# Side-chain preferences at a nanobody interface with Bgt-4464-2

The target is Bgt-4464-2, from *Blumeria graminis* f. sp. *tritici*, and the sequence used, which may be one domain of the protein, is: MFQLGGMLKHWKDSIPISSRPLDLSSASTFVPELCRASQERIASSYQYYEALLAIHGRWRLCNPLRMTDEDMAHMSTSREICLNVARMVLHTSSEFRIATLLSDWSLTQIPICSLFIIFLETVDLETNGSKEDMLPYLSIAEGFYGRLSVLENEPYKSVLSLTRIIRQILNR

The starting binder is a nanobody (VHH) of 116 residues: EVQLQASGGGLVQAGGSLRLSCAASRSDFRLGLVGWYRQAPGKQRELVASILRIGITYYPDSVKGRFAISRDNAENTVYLQMNSLKPEDTAVYYCNTIIFGLHEFWGQGTQVTVSS

Co-folded model of the target and the binder:
Amino acid sequence: MFQLGGMLKHWKDSIPISSRPLDLSSASTFVPELCRASQERIASSYQYYEALLAIHGRWRLCNPLRMTDEDMAHMSTSREICLNVARMVLHTSSEFRIATLLSDWSLTQIPICSLFIIFLETVDLETNGSKEDMLPYLSIAEGFYGRLSVLENEPYKSVLSLTRIIRQILNR
Amino acid sequence: EVQLQASGGGLVQAGGSLRLSCAASRSDFRLGLVGWYRQAPGKQRELVASILRIGITYYPDSVKGRFAISRDNAENTVYLQMNSLKPEDTAVYYCNTIIFGLHEFWGQGTQVTVSS
């Protein structure tokens, strides 16, 4: 079992407030703080979100038939964390300046991966997530990759094709 | 189509050291969370070190203080320094990476043999 989650939280809390990753705990304060955030704080937030997805995304790789009750509880917590982080990634994607993204290409992959996480939850028969709840996130991702594709067609043309496929599936 | 390459294994005396490397086959593929695992004959694969892209590391107690994981993000490579090696460290060592919680990529293993 990885203990990386607690170490990551300690790392986040050790960062000066001006650059500290945005808090996931309160939706009512997240949007105002995001609107005022520097590009440095937005970038550090993405690093934190990527780390959370890396730690907590492993639940999708587990075989539920081989898991203990403790494993099931950890998996449920990780599932919720990944979904909340994916939503935060997509909300923050509209505030990135393209110049910041061009200096670090790894940041451009996070929104499409986050969209896919939300999509998988929407189509999961056990949760039956509402497709109407997903549509705003799909639109945000289309806008983000639309902006990037104006500057550099490949690979963002392929990502836009994927978003089109997701939209078709949701309209069924 | 991304493959990881684990290298640097070999035969070493107890108390000796080895340094393993893990790199991606494509230069446009950036390693995420990297884990080093080992599997001895007849045993299950076990984690021995992990490192986040931001450099935070984890070690189980069996290797803590003896093994050190590090990464060079400019070279897109992760290293495992193994010191004070014991015969029970004999195993095939694998690296993996997880990309954004969606897909897990594994490397070929490299054999480490520690003689008594």

Residues are numbered sequentially along each chain, without an antibody numbering scheme. The site is almost entirely helical. It includes nonpolar target residues such as L4, M7, L8, W11, A54, I110 and I117, alongside the charged E50, R58 and R60. The starting binder reaches it through its complementarity-determining regions (CDRs), chiefly CDR2 and CDR3.

All structures described here, and all judgments of whether binding rises, falls or holds, come from computation rather than measurement. Each trial mutates the baseline, meaning the best design so far, and is compared with it.

## The aromatic and aliphatic contacts of CDR3 and CDR2

Trial 1 combines N96R and F100Y. Due to these mutations, the predicted interaction is severely undermined. In the baseline, binder F100 lies against target E50, Q109, I110 and C113, while binder N96 only grazes target R58. The variant cannot be placed reliably on the target, so its contacts are unknown. Tyrosine may push a hydroxyl into a space suited to a plain ring, and the new arginine may repel target R58, but the trial cannot separate these effects. Neither mutation is kept.

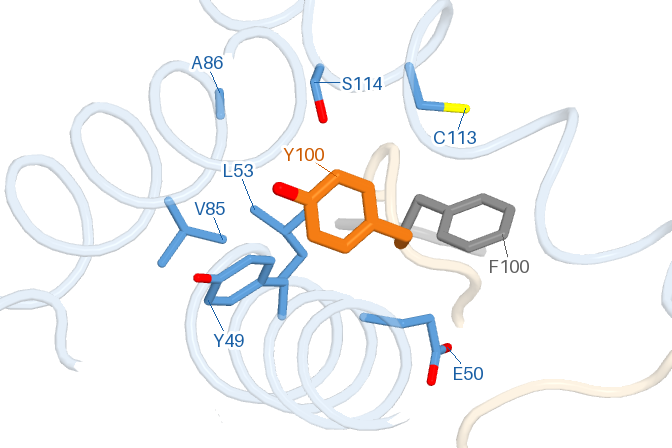
F100Y is overlaid on the earlier pose near target E50, L53 and C113, with the old side chain gray, the new one orange and target residues blue. Dashes in these pictures mark polar contacts in a single prediction; a bond that most other predictions lack is treated as absent in the text.

Trial 2 makes the single mutation I56T. Its likely effect is that binding gets much weaker. Binder I56, in CDR2, rests on a nonpolar patch formed by target M7, L8 and W11, and with threonine no dependable pose emerges. Threonine keeps the branched shape of isoleucine but is shorter and carries a hydroxyl, which suggests that this patch needs hydrocarbon of sufficient reach. I56 stays.

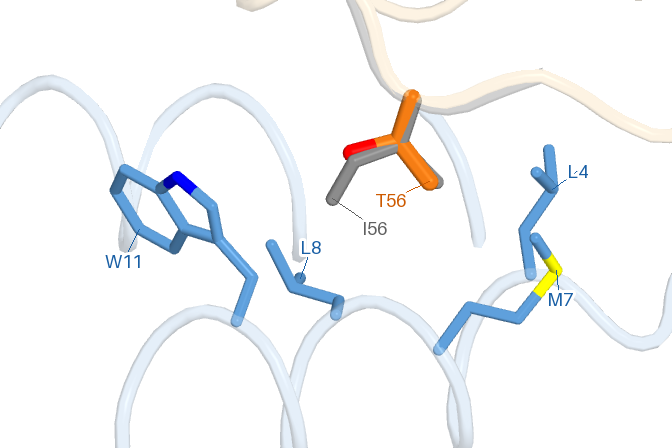
I56T is overlaid on the earlier pose beside target L4, M7, L8 and W11.

Trial 3 changes adjacent CDR3 residues with G101Q and L102Q. Under these mutations, predicted binding to the target is worse. Binder L102 lies against target C113 and I117, whereas Q102 only brushes target R60, L61 and I117. Binder G101 passes lightly by target L53, A54, G57 and R60, and Q101 makes only a faint contact with target C113. Binder R30 gains a contact with target W105, without making up the difference. The loss of leucine's nonpolar packing is a plausible cause, although replacing the flexible glycine may also matter. Both mutations are discarded.

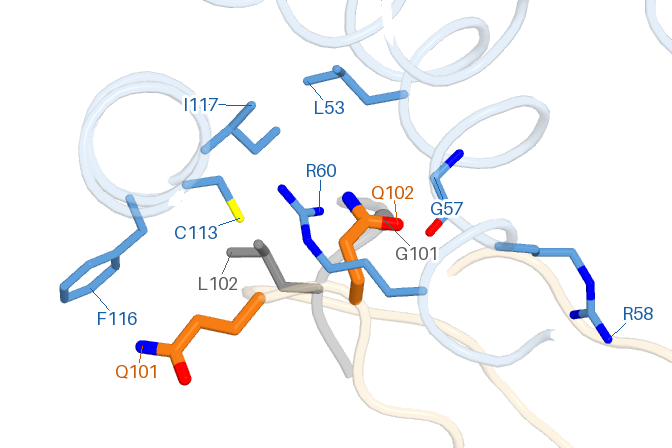
G101Q and L102Q are shown with target G57, R60, C113, F116 and I117.

## CDR1 and the surface around target E50 and A54

Trial 4 pairs L33G with N96D. Carrying them, the binder is predicted to interact with the target more weakly than the baseline does. Binder L33, in CDR1, covers target A54, but G33 merely skims target E50, and the nanobody adopts a different pose. Aspartate at binder position 96 might in principle pair with target R58, yet it holds no lasting contact with the target. Removing the leucine may deprive the original pose of a support, though either mutation could be responsible. The baseline is unchanged.

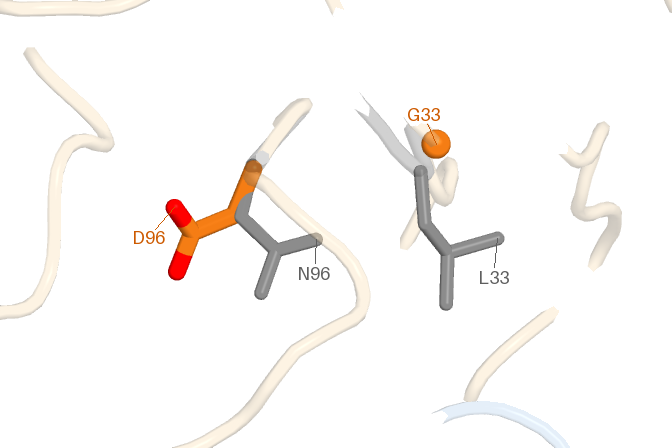
L33G and N96D are shown with the old binder overlaid on the new pose, where no target residue is near enough to be drawn.

Trial 5 introduces R30Y and T57M. Due to this pair, the modelled interaction is greatly reinforced. Binder R30 has no persistent partner on the target, while Y30 lies against target E50 and S106 and forms a hydrogen bond to E50. Binder position 57 only grazes target L4 and M7, whether it is threonine or methionine. Elsewhere, binder D28 gains a backbone hydrogen bond to target Q109, binder I54 reaches target Q47, and binder I98 reaches target L61, although binder R53 loses its salt bridge to target E50.

Tyrosine offers both a flat surface and a hydrogen-bond donor, which suits a glutamate neighbour. The contacts therefore point toward position 30, but neither mutation is tested alone. Both enter the baseline.

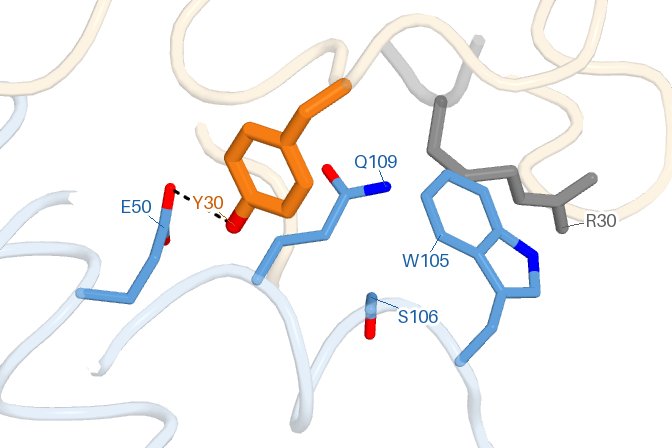
R30Y is shown with target E50, W105, S106 and Q109.

Trial 6 returns to binder position 33 with L33R. The likely effect is that binding gets far weaker. The leucine sits against target A54, and the arginine variant finds no well-defined placement. The methyl group of alanine offers nothing to offset a buried charge. Together with the glycine variant, this suggests that the position needs a nonpolar side chain of moderate size. L33 is retained.

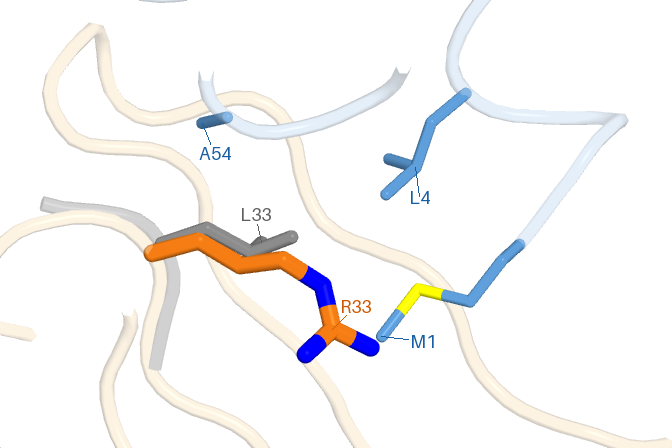
L33R is overlaid on the earlier pose near target M1, L4 and A54.

Trial 7 tests L52W in CDR2. Under this mutation, binding is predicted to be much worse. Binder L52 fits against target A51 and I55, whereas the tryptophan variant yields no trustworthy arrangement of the complex. Both side chains are hydrophobic, so the likelier difficulty is shape: a broad, rigid indole may not fit where leucine approaches the helix closely. The mutation is dropped.

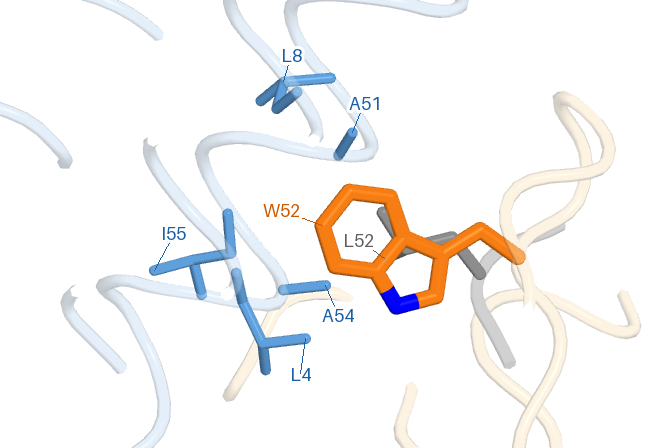
L52W is shown with target L4, L8, A51, A54 and I55.

## The loops facing target I117 and Q109

Trial 8 makes G101Y in CDR3. Carrying it, the binder forms a predicted interaction far weaker than that of the baseline. The glycine lightly touches target L53, G57 and R60, while the tyrosine settles against target I117. The consequences extend to CDR1, where binder Y30 loses both its packing and its hydrogen bond with target E50, and binder D28 loses its backbone hydrogen bond to target Q109. Y30 forms a backbone hydrogen bond to Q109 instead, and binder R53 regains its salt bridge with target E50.

The added bulk seems to shift the binder, so that a local gain costs better contacts elsewhere. This would also fit the earlier glutamine variant at this position. G101 is kept.

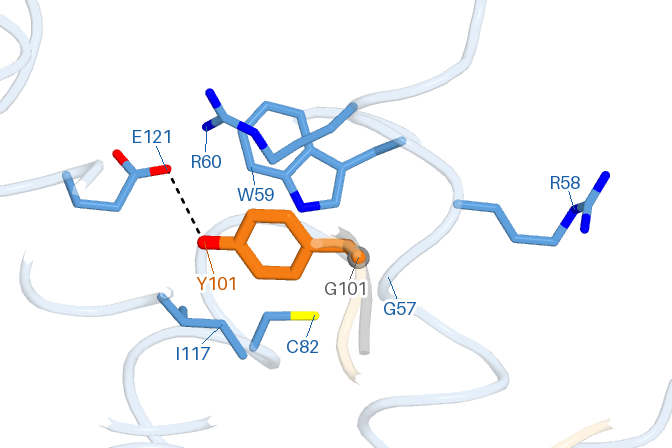
G101Y is shown with target G57, R58, R60 and I117.

Trial 9 changes CDR1 with F29T. Due to this mutation, the predicted interaction is reinforced. Neither side chain engages the target much: binder F29 brushes target W105, and T29 brushes target S106 and Q109. The neighbouring Y30, however, gives up its packing with target S106 for contact with target I110 and a backbone hydrogen bond to target Q109. Binder R53 also comes to rest against target E50. The benefit appears indirect, with the smaller residue perhaps letting the loop seat Y30 more favorably. F29T joins the baseline.

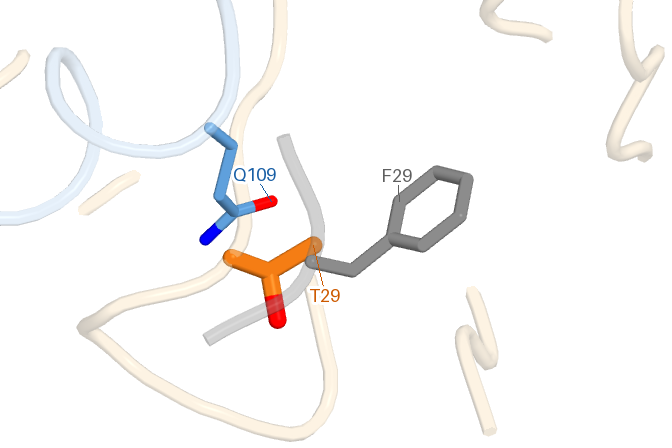
F29T is shown beside target Q109.

Trial 10 combines R53T in CDR2 with I99M in CDR3. Their likely effect is that binding gets much weaker. By this stage binder R53 lies along target E50 and L107, forms a salt bridge with target D104, and donates a hydrogen bond to target S106. T53 contacts and hydrogen-bonds to target E50 but lacks the other partners. Binder I99 lightly touches target C113, whereas M99 has no stable contact.

Binder D28 and Y30 also lose their hold on target Q109, and a salt bridge gained between binder E104 and target R58 does not compensate. The loss of arginine's length and charge is a reasonable explanation, although I99M may contribute. Neither mutation is carried forward.

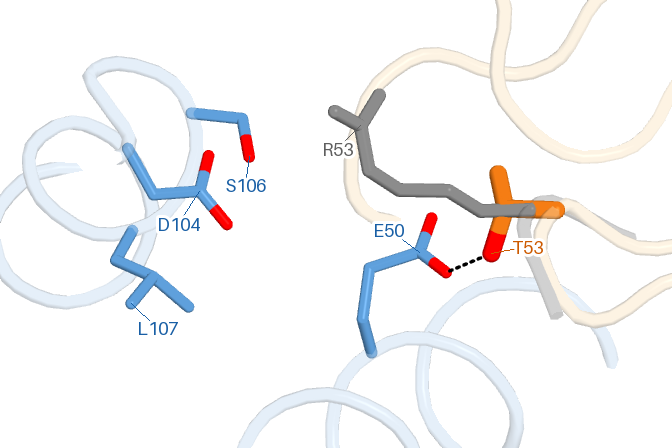
R53T is shown with target E50, D104, S106 and L107.

## The surfaces around target L4, W11 and R58

Trial 11 makes Y58K. Under this mutation, predicted binding is essentially unaffected. Binder Y58 rests against target Q3 and L4, and K58 keeps the contact with L4. The hydrocarbon portion of lysine can probably stand in for the ring while its charge remains in solvent. With no clear gain, the baseline keeps tyrosine.

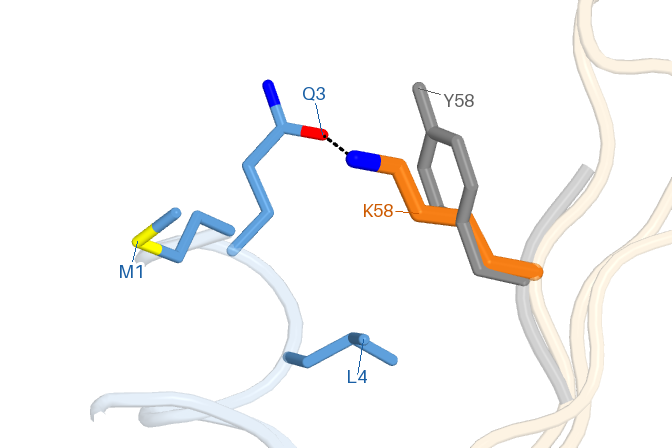
Y58K is shown with target M1, Q3 and L4.

Trial 12 tests I98S in CDR3. Carrying it, the binder is predicted to interact with the target more strongly than the baseline does. Binder I98 presses against target R58 and L61, which S98 only just reaches. Meanwhile, binder E104 forms a salt bridge with target R58, present in the starting design but missing from the baseline, and binder R53 loses its contact with target L107. The smaller, polar serine may leave R58 room to meet the glutamate, an exchange that appears worth the lost packing. I98S is adopted.

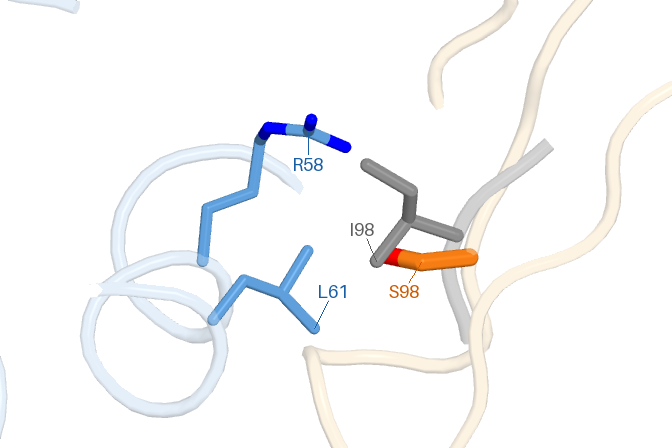
I98S is shown with target R58 and L61.

Trial 13 makes I54M in CDR2. With this mutation, the modelled interaction is largely undisturbed. Binder I54 contacts target W11 and Q47, while M54 contacts target W11 and L8. A flexible nonpolar chain evidently can cover the tryptophan about as well, even with a different neighbouring contact. The baseline retains isoleucine.

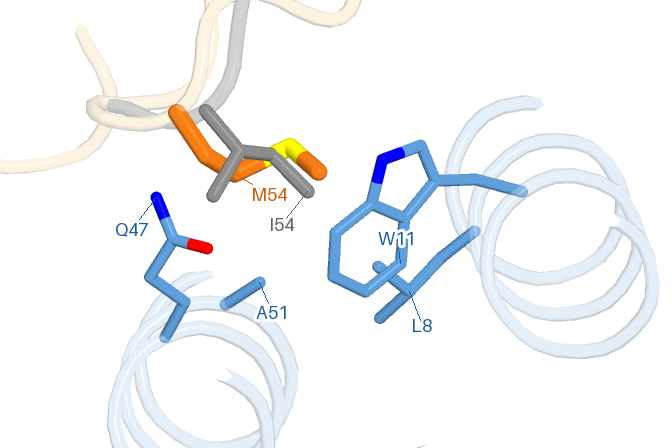
I54M is shown with target L8, W11, Q47 and A51.

Trial 14 pairs I54T with S98K. The likely effect is that binding gets far weaker. In the baseline, binder I54 meets target W11 and Q47, and binder S98 sits just within reach of target R58 and L61. The variant has no reliable pose. Threonine would offer W11 less nonpolar surface, and lysine would return bulk and add positive charge beside R58. Either could account for the result, and neither is kept.

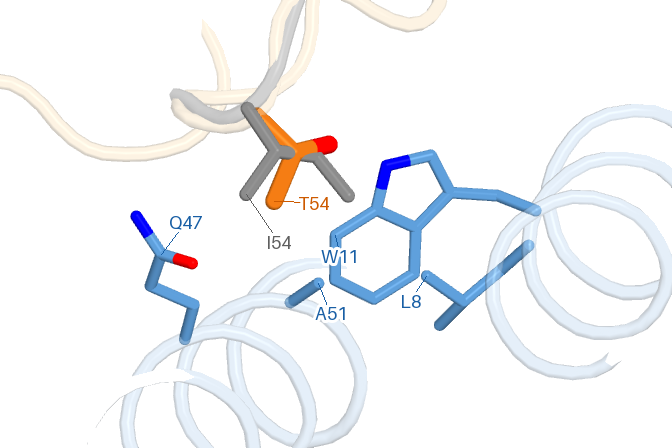
I54T is overlaid on the earlier pose near target L8, W11, Q47 and A51.

Trial 15 combines I54Y and L102Y. Under these mutations, predicted binding is much worse. Binder I54 lies against target W11 and Q47, and binder L102 is now nestled among target R60, C113, F116 and I117. With tyrosine at both positions, the complex cannot be modelled with confidence. A rigid ring bearing a hydroxyl may fit poorly in either place, but the individual effects remain unresolved. Both mutations are discarded.

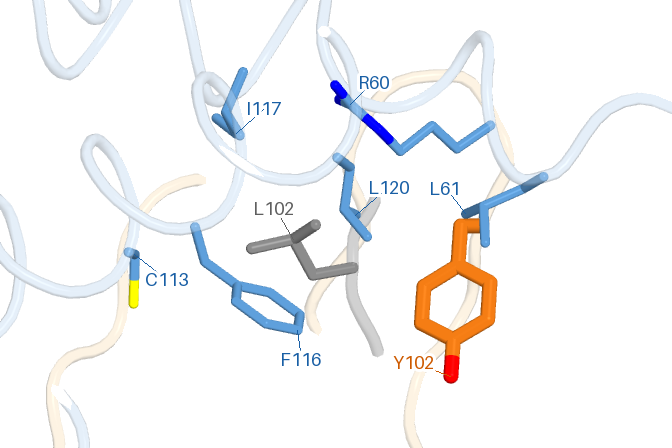
L102Y is overlaid on the earlier pose among target R60, C113, F116, I117 and L120.

## The resulting interface

The best design overall is that of trial 12, which carries F29T, R30Y, T57M and I98S. It has a confidently modelled interface and is predicted to bind far better than the starting nanobody.

Its sequence is: EVQLQASGGGLVQAGGSLRLSCAASRSDTYLGLVGWYRQAPGKQRELVASILRIGIMYYPDSVKGRFAISRDNAENTVYLQMNSLKPEDTAVYYCNTSIFGLHEFWGQGTQVTVSS

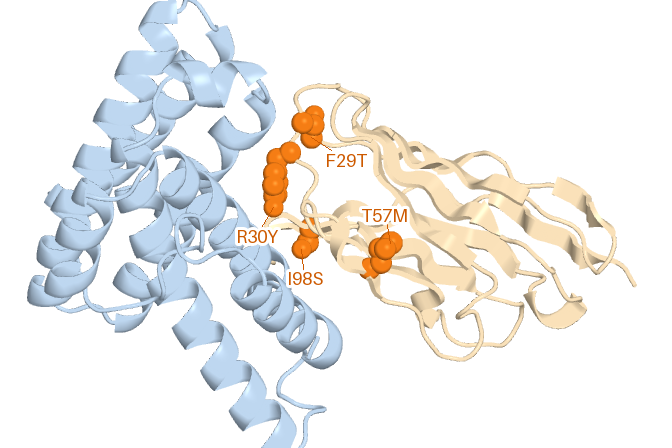
The whole final complex is shown with the target pale blue, the binder pale orange, and the side chains changed by F29T, R30Y, T57M and I98S as orange spheres.

The predictions favor a binder that covers the target's nonpolar surfaces with closely fitting side chains. Binder L33 suits target L4 and A54, L52 suits target A51 and I55, and I56 suits target M7, L8 and W11. Position 54 accepts isoleucine or methionine against target W11, and position 58 accepts tyrosine or lysine against target L4. In CDR3, F100 and L102 cover the surface around target C113 and I117, although their importance is inferred from contacts and paired mutations.

Around these contacts, the predictions favor specific polar partners: tyrosine at binder position 30 for target E50 and Q109, arginine at 53 for target D104 and S106, and glutamate at 104 for target R58. Small residues appear to help these contacts form, with threonine at binder position 29, serine at 98 and glycine at 101. The changes most clearly disfavored are a charged arginine at 33, a bulky ring at 52 or 101, and a shorter, polar side chain at 56.